A nanobody against a barstar domain protein

How does a binder grip a helical surface where acidic side chains lie among aromatic and aliphatic ones? Carboxylates are costly to pull out of water unless they find a partner, while nonpolar groups favor a close, dry fit. This is the problem posed by a barstar (barnase inhibitor) domain-containing protein from a Flavobacteriales bacterium.

Target sequence, possibly one domain of the protein: MIPQVYFYFDSNNIYNQLIKNQKEFFECADKGSEFVCFVNVSNIEDLKSFIKYLKEEINLNMGEIGELTSEIWDGYGFDELEPHFGEETSEKIIDESWAYLYDLFPN

Starting nanobody: QVQLVETGGGSVQAGDSLTLSCAASERPFGVKEMGWYRQVPGKEREPVAALRGARGRENYADSVEGRFTISRDNAKNTMYLRMSSLKPEDTAVYYCAAVIIKGGGTTEDYWGQGTQVTVSS

Predicted complex (target, then binder):
Amino acid sequence: MIPQVYFYFDSNNIYNQLIKNQKEFFECADKGSEFVCFVNVSNIEDLKSFIKYLKEEINLNMGEIGELTSEIWDGYGFDELEPHFGEETSEKIIDESWAYLYDLFPN
Amino acid sequence: QVQLVETGGGSVQAGDSLTLSCAASERPFGVKEMGWYRQVPGKEREPVAALRGARGRENYADSVEGRFTISRDNAKNTMYLRMSSLKPEDTAVYYCAAVIIKGGGTTEDYWGQGTQVTVSS
């Protein structure tokens, strides 16, 4: 089974854009009071690819991406990854994804 | 940029409890470590407690282990230090600090202004 990280959000606009531009590496669902997206993570580069997708295909800025995906990184994304990759690699996946977010928005 | 502000300091008696708060001005992304340091006049700042890594692994100085508890509330952008069984030797200025991952995998350190804790016998 491919490991997945996930996040909840409540923006109809973002949900509609994600569904309109759906890719094979994520899936989103309407839970009524909020939305959820699951992102496949088979290696370090998959989260970076999702962040790049949010910037380039959905046109989100750094603050929007950070806010939208913050639950992935704030510890429980690690809990979803660690059984599959181990502690060291899971921490690296998370850290490198944050560094990548900053790299995409140079200031 | 992120600014950190400590609150909750004050004067208490030995054996009392006190909780410090460290509020961030905006939601920080990419926090590698957050923690508390303290400084007694004439000495270097020393680490007290930290939350490290994505998992928030707790680390404590030997002198406070079992008495102090670090925690965070991400919804409020706030970190806490619950101090119990306070001793006169805990008297210090307490600083909160964060190490944040930036582009290229570099890090930046952020510090608050400090809050005084005074413990009388």
């Amino acid at each position: 089974m491919i490991p997945q990280v996930y996040f909840y959000f409540d923006s109809n606009n973002i949900y509609n854009q994600l569904i309109k531009n759906q890719k094979e590496f994520f899936e989103c669902a309407d839970k009524g009071s909020e939305f959820v997206c699951f992102v496949n993570v088979s290696n370090i580069e998959d989260l970076k690819s999702f962040i790049k997708y949010l910037k380039e295909e959905i046109n989100l800025n750094m603050g929007e991406i950070g806010e939208l995906t913050s639950e992935i990184w704030d510890g429980y994304g690690f809990d979803e990854l660690e059984p599959h990759f181990g502690e060291e690699t899971s921490e690296k996946i998370i850290d490198e994804s944050w560094a990548y977010l900053y790299d995409l928005f140079p200031n | 940029q992120v600014q950190l502000v400590e609150t909750g300091g004050g004067s208490v008696q030995a054996g009392d409890s006190l909780t410090l708060s460290c509020a961030a001005s905006e939601r920080p992304f990419g926090v590698k470590e957050m923690g508390w340091y303290r400084q007694v006049p004439g000495k270097e700042r020393e680490p007290v407690a930290a939350l490290r890594g994505a998992r928030g692994r707790e680390n404590y100085a030997d002198s406070v282990e079992g008495r102090f508890t670090i925690s965070r509330d991400n919804a409020k952008n706030t970190m806490y230090l619950r101090m119990s069984s306070l001793k006169p030797e805990d008297t210090a200025v307490y600083y909160c600090a964060a190490v944040i991952i930036k582009g290229g995998g570099t890090t930046e350190d952020y510090w608050g202004q400090g809050t005084q804790v005074t413990v009388s016998s």

Residues are numbered sequentially along each chain, with no antibody numbering scheme, and every edit is in the nanobody. Nothing here is measured: the structures are predictions, and each effect comes from comparing one computed interface with another.

What happens when p.Lys102Arg is made in CDR3 of the starting design? The modelled interaction gets stronger. The starting design has no reliable placement on the target, whereas the variant docks with its Arg102 lying against the target's Tyr102 and hydrogen bonding to it. Arginine keeps lysine's charge but ends in a flat group with several hydrogen bond donors, which plausibly suits a tyrosine better. The edit is carried forward.

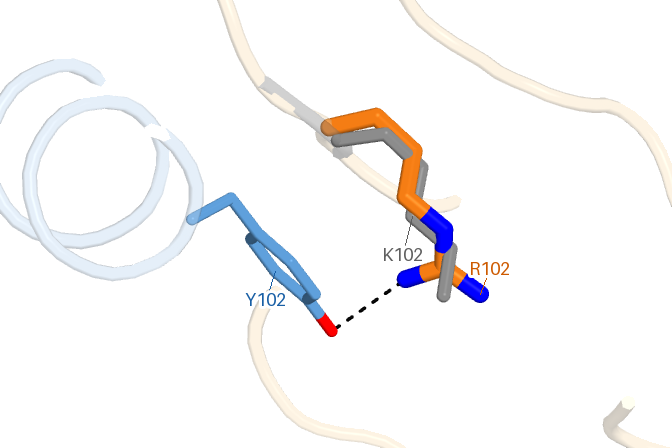
The p.Lys102Arg edit beside target Tyr102, with the old side chain in gray, the new one in orange and target residues in blue. Only one of the repeated predictions is pictured each time, with dashes for its possible hydrogen bonds; the text goes by what most predictions agree on, which may be fewer bonds.

How do p.Ala54Met and p.Arg55Tyr, together in CDR2, compare with the best design so far? They are predicted to weaken binding greatly. Beforehand, both binder residues rest on target Phe78, the Ala54 backbone hydrogen bonds to target Glu91, and Arg55 forms a salt bridge with target Asp79. Afterwards, no dependable docking is found. Added bulk or lost charge could be responsible, and both edits are dropped.

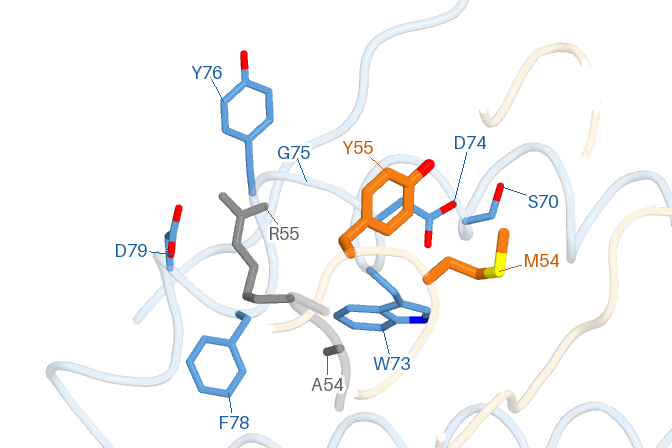
The p.Ala54Met and p.Arg55Tyr variant laid onto the earlier design's pose, near target Trp73, Asp74, Phe78 and Asp79.

What about p.Gly53Val in CDR2 with p.Ile100Val in CDR3? This variant is expected to be a stronger binder, and both edits are kept. Neither site makes much contact: position 53 shifts from grazing target Glu91 to grazing Asp74, and position 100 still just brushes target Tyr102.

The larger changes lie elsewhere. Binder Arg52 gains a salt bridge to Glu91, while binder Arg55 gains one to Glu87 and settles against Glu91. Binder Arg27 loses its bridge to Asp74, and binder Ala54 loses its contacts with Phe78 and Glu91. Valine is less flexible than glycine and may reshape CDR2, but neither edit can be credited separately.

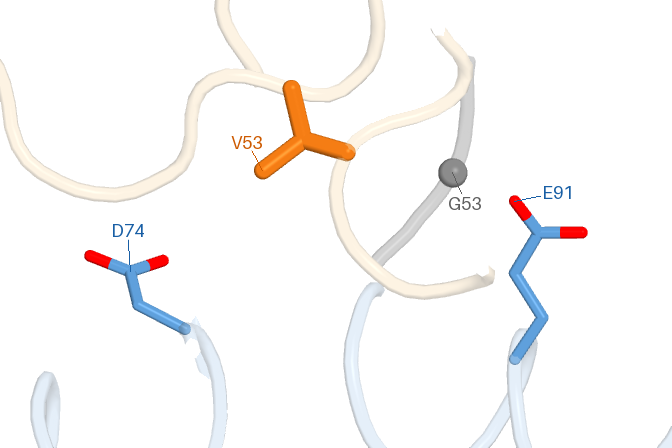
The p.Gly53Val edit with target Asp74 and Glu91.

What does p.Arg55Thr do in CDR2? It is predicted to destabilize the complex. Binder Arg55 lies against target Phe78 and Glu91 and forms salt bridges with Glu87 and Glu91. Threonine keeps the packing but loses both bridges, and although binder Arg27 regains its bridge to target Asp74, the variant falls short. This small side chain probably offers too little in exchange, and arginine stays.

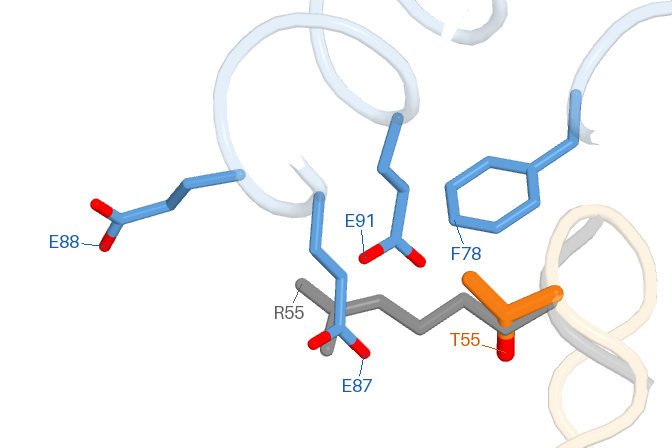
The p.Arg55Thr edit among target Phe78, Glu87, Glu88 and Glu91.

How does p.Arg55Phe fare at the same position? The modelled interaction gets much weaker, and the edit is set aside. Phenylalanine contacts target Phe78, Glu87 and Glu91, but cannot form arginine's salt bridges. The contacts alone do not account for so large a drop. One possibility is that a broad, rigid ring fits awkwardly beside the two carboxylates.

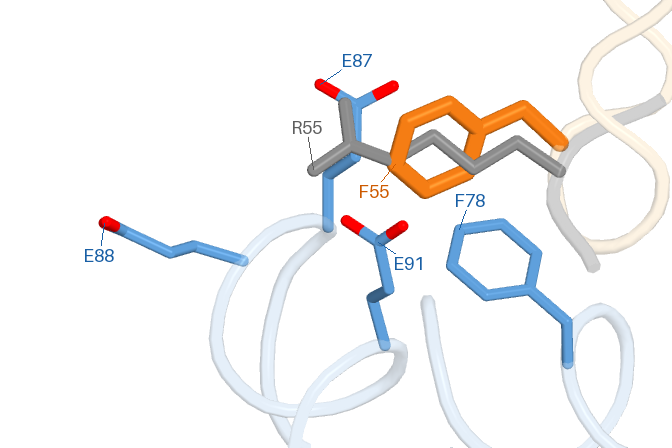
The p.Arg55Phe edit among target Phe78, Glu87, Glu88 and Glu91.

What is the effect of p.Gly30Met in CDR1? The variant is far less likely to bind, by the model. Binder Gly30 only skims target Trp98, and with methionine the nanobody can no longer be placed with confidence. A long nonpolar side chain often suits a tryptophan, but here there may be no room, or the loop may need glycine's backbone freedom. Glycine is retained.

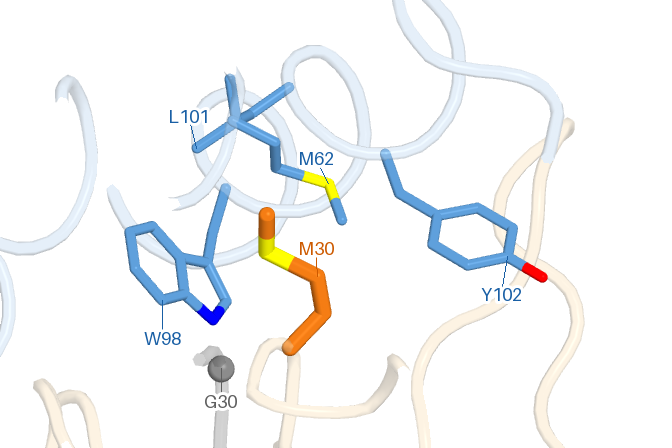
The p.Gly30Met edit near target Met62, Trp98, Leu101 and Tyr102.

What follows from pairing p.Gly30Gln in CDR1 with p.Ala54Pro in CDR2? Binding is predicted to weaken sharply, so neither is kept. In the best design so far, Gly30 skims target Trp98 and Ala54 nestles against target Ile94, but the variant has no settled position. Glutamine adds bulk, while proline restricts the backbone and removes an amide hydrogen. Either could disturb its loop.

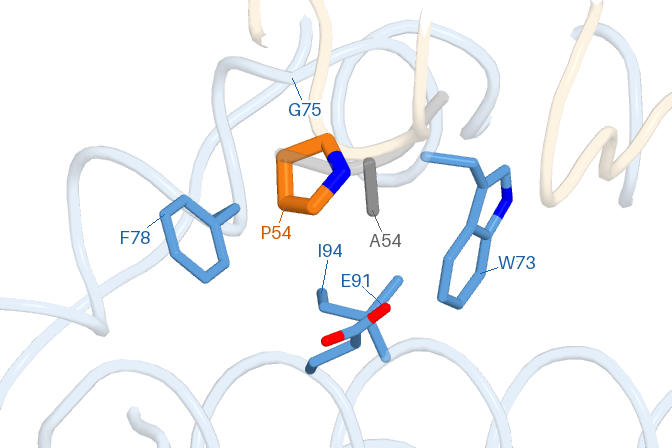
The p.Ala54Pro edit near target Trp73, Phe78, Glu91 and Ile94.

Where do p.Arg27Ser in CDR1 and p.Arg102Met in CDR3 leave the design? It is expected to be a much weaker binder. Before the edits, binder Arg27 forms a salt bridge with target Glu67, and binder Arg102 both lies against and hydrogen bonds to target Tyr102. After them, the docking is uncertain. Removing two positive charges plausibly hurts against so acidic a surface, though their shares are unknown. Both arginines stay.

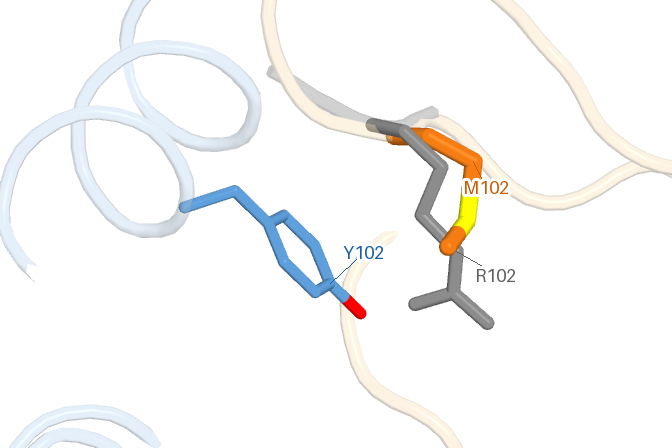
The p.Arg102Met edit beside target Tyr102.

How does the complex respond to p.Arg55Tyr in CDR2 plus p.Ile101Glu in CDR3? The pair is predicted to destabilize it severely and is discarded. No reliable arrangement replaces the one in which binder Arg55 bridges to target Glu87 and Glu91 and binder Ile101 fits against target Asp95, Trp98 and Ala99. A new carboxylate could be repelled by Asp95, but a ring at position 55 may be enough, given the phenylalanine result.

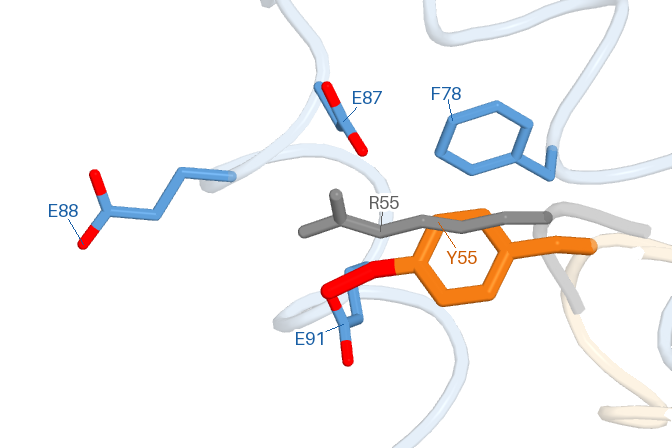
The p.Arg55Tyr edit among target Phe78, Glu87, Glu88 and Glu91.

What does p.Gly30Ser bring about in CDR1? The modelled interaction becomes far weaker. The light touch of binder Gly30 on target Trp98 gives way to a complex that cannot be reliably predicted. Since even serine has this effect, the position probably needs either no side chain at all or a backbone shape that glycine adopts most easily. The edit is not kept.

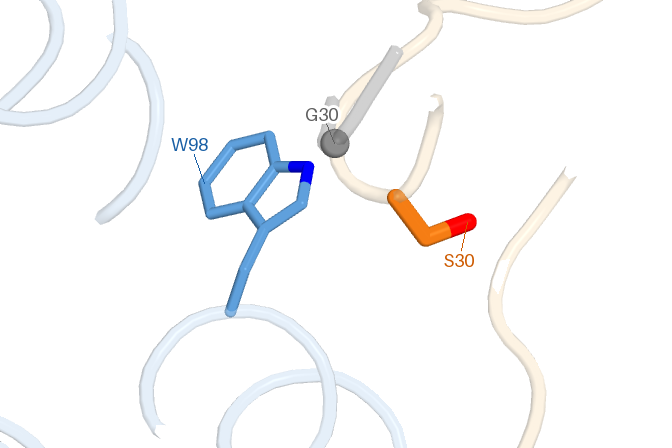
The p.Gly30Ser edit beside target Trp98.

What comes of p.Ile101Gln alone in CDR3? By the model, this variant is much less likely to bind. Binder Ile101 sits against target Asp95, Trp98 and Ala99, whereas the glutamine variant finds no convincing fit. Glutamine is uncharged, so repulsion is not needed to spoil this site. Losing a branched, nonpolar surface against the tryptophan and alanine is the likelier cause, and isoleucine remains.

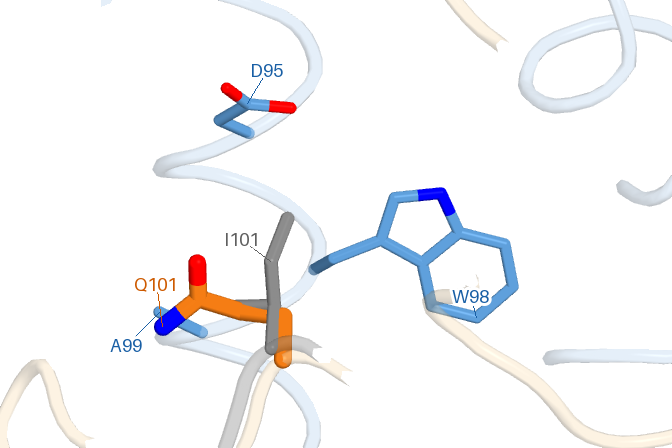
The p.Ile101Gln edit with target Asp95, Trp98 and Ala99.

How does p.Ala54Arg turn out in CDR2? It is predicted to weaken binding by a wide margin and is left behind. The small binder Ala54 rests on target Ile94, and arginine leaves the docking unresolved. Positive charge might seem suited to the nearby target Glu91 and Asp95, but the space is probably too tight. That reading also fits the paired variants carrying methionine or proline here.

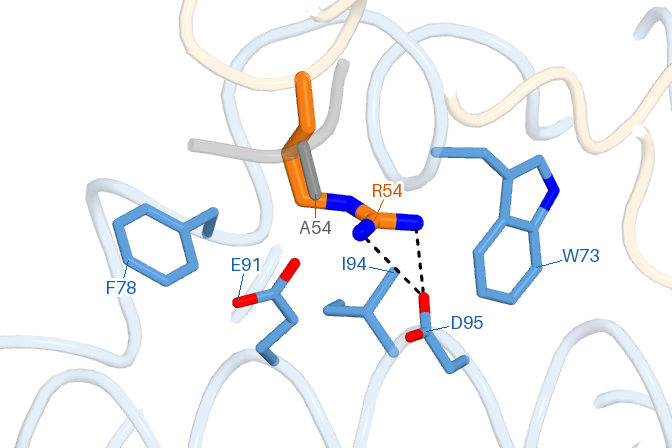
The p.Ala54Arg edit near target Trp73, Phe78, Glu91, Ile94 and Asp95.

What changes with p.Arg55Leu in CDR2? The edit is predicted to stabilize the complex, and this variant becomes the best design so far. Leucine gives up the salt bridges to target Glu87 and Glu91 but fits against both residues and Phe78. Binder Arg27 also regains its bridge to target Asp74, although threonine brought that too.

Those two lost bridges are therefore dispensable in the model. Phenylalanine touches the same three residues with a very different result, so shape is the likely distinction. Leucine may cover Phe78 and the glutamates' carbon stems more fully than threonine, without the bulk of a ring.

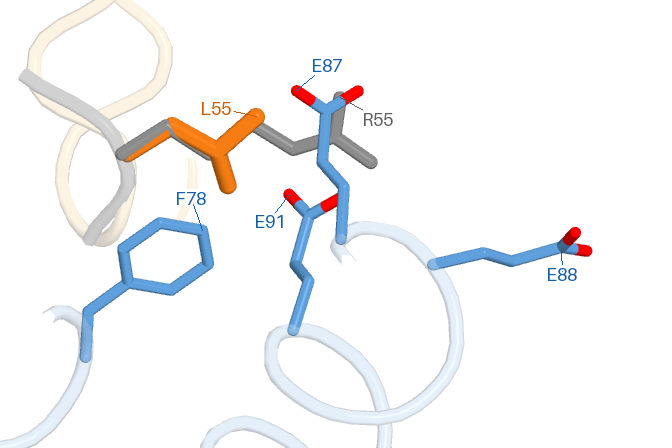
The p.Arg55Leu edit among target Phe78, Glu87, Glu88 and Glu91.

With Leu55 in place, what does p.Gly30Phe do in CDR1? The variant is expected to bind far more weakly and is not adopted. Two aromatic rings can pair well, yet replacing the glycine that skims target Trp98 leaves no trustworthy docking. Small, long and aromatic replacements have all behaved alike, which supports a need for glycine itself.

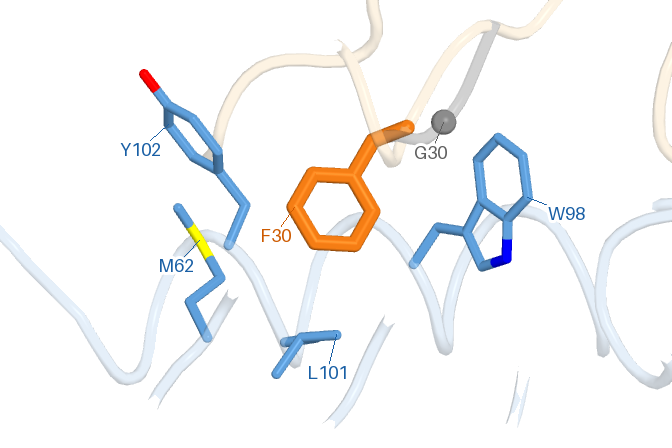
The p.Gly30Phe edit near target Met62, Trp98, Leu101 and Tyr102.

What results from p.Ile101Leu and p.Gly103Glu together in CDR3? The modelled interaction weakens greatly, and both are dropped. Binder Ile101 had been seated on target Asp95, Trp98 and Ala99, with binder Gly103 lightly touching target Ala99, Tyr102 and Asp103. The variant cannot be confidently positioned. Glutamate would bring bulk and negative charge close to Asp103, but leucine's different branching might also matter.

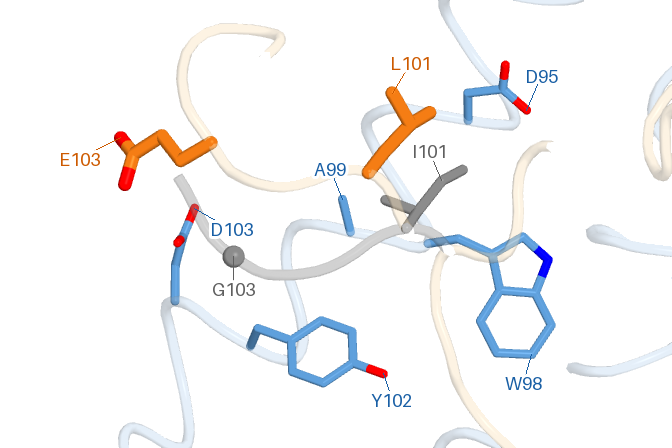
The p.Ile101Leu and p.Gly103Glu edits with target Asp95, Trp98, Ala99, Tyr102 and Asp103.

How does the design take p.Arg57Tyr in CDR2? It becomes much less likely to bind, according to the model. Binder Arg57 forms a salt bridge with target Glu87, while tyrosine leans on that residue and hydrogen bonds to it. Binder Arg72 also gains a hydrogen bond to the backbone of target Asp74. These contacts apparently cannot replace the charge pairing, perhaps especially as position 55 no longer supplies one. Arg57 stays.

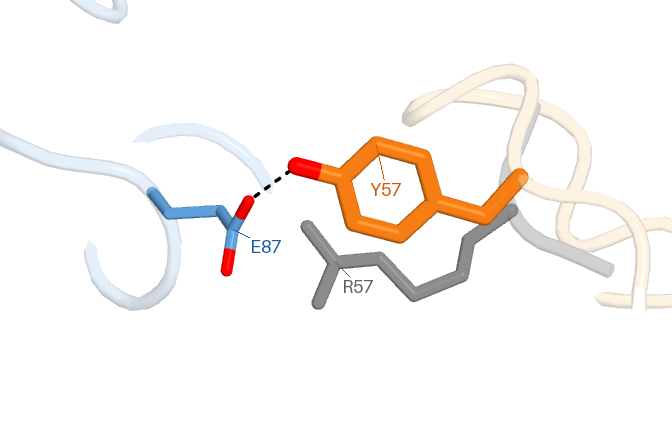
The p.Arg57Tyr edit beside target Glu87.

What happens with p.Phe29Tyr in CDR1 and p.Leu55Met in CDR2? The pair is predicted to weaken binding and is not carried forward. Binder Phe29 lies across target Gly63, Gly66, Glu67 and Trp98, with a backbone hydrogen bond to target Tyr102. Tyrosine loses the Gly63 contact, keeps the rest and adds a hydrogen bond to Glu67. Methionine touches the same residues as leucine, and binder Arg72 gains a salt bridge to target Asp74. The contacts do not clearly explain the decline, which could come from either edit.

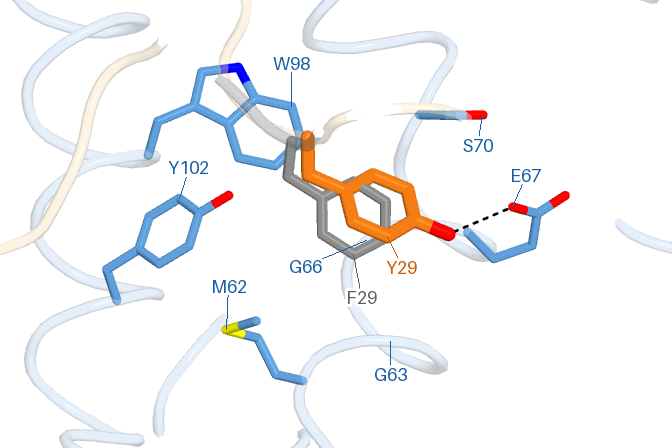
The p.Phe29Tyr edit near target Gly63, Gly66, Glu67, Trp98 and Tyr102.

The best design overall carries p.Gly53Val, p.Arg55Leu, p.Ile100Val and p.Lys102Arg. It is expected to be a far stronger binder than the starting nanobody, and its interface is predicted with confidence.

Final sequence: QVQLVETGGGSVQAGDSLTLSCAASERPFGVKEMGWYRQVPGKEREPVAALRVALGRENYADSVEGRFTISRDNAKNTMYLRMSSLKPEDTAVYYCAAVVIRGGGTTEDYWGQGTQVTVSS

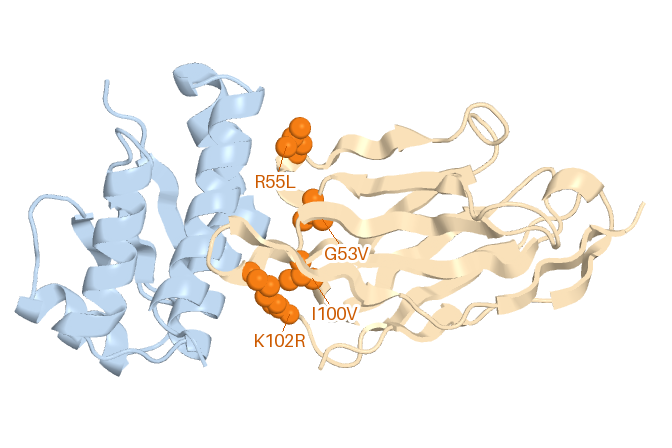
The whole final complex, with the target in pale blue, the binder in pale orange and side chains that differ from the start as orange spheres.

For this target, the predictions favor nonpolar side chains of the right size, accompanied by positive ones that meet its acids. Binder Phe29 and Ile101 both contact target Trp98, Ala54 fits against Ile94, and the medium-sized, branched Leu55 covers Phe78. Among the charged residues, binder Arg27 pairs with Asp74 and hydrogen bonds to Ser70, Lys32 pairs with Glu91 and Asp95, Arg52 with Glu91, and Arg57 with Glu87. Binder Arg102 engages target Tyr102, and the backbone of binder Gly104 hydrogen bonds to target Asp103. Single edits support the choices at binder positions 30, 54, 55, 57, 101 and 102, while the rest depend on paired edits or modelled contacts.

The predictions argue against replacing Gly30, putting a large side chain at 54, using threonine or an aromatic ring at 55, removing the charge at 57, or making 101 polar. Acidic additions to CDR3 also look unfavorable, though they appear only alongside other edits. In these models, how well a side chain suits its spot seems to matter more than how many contacts it adds.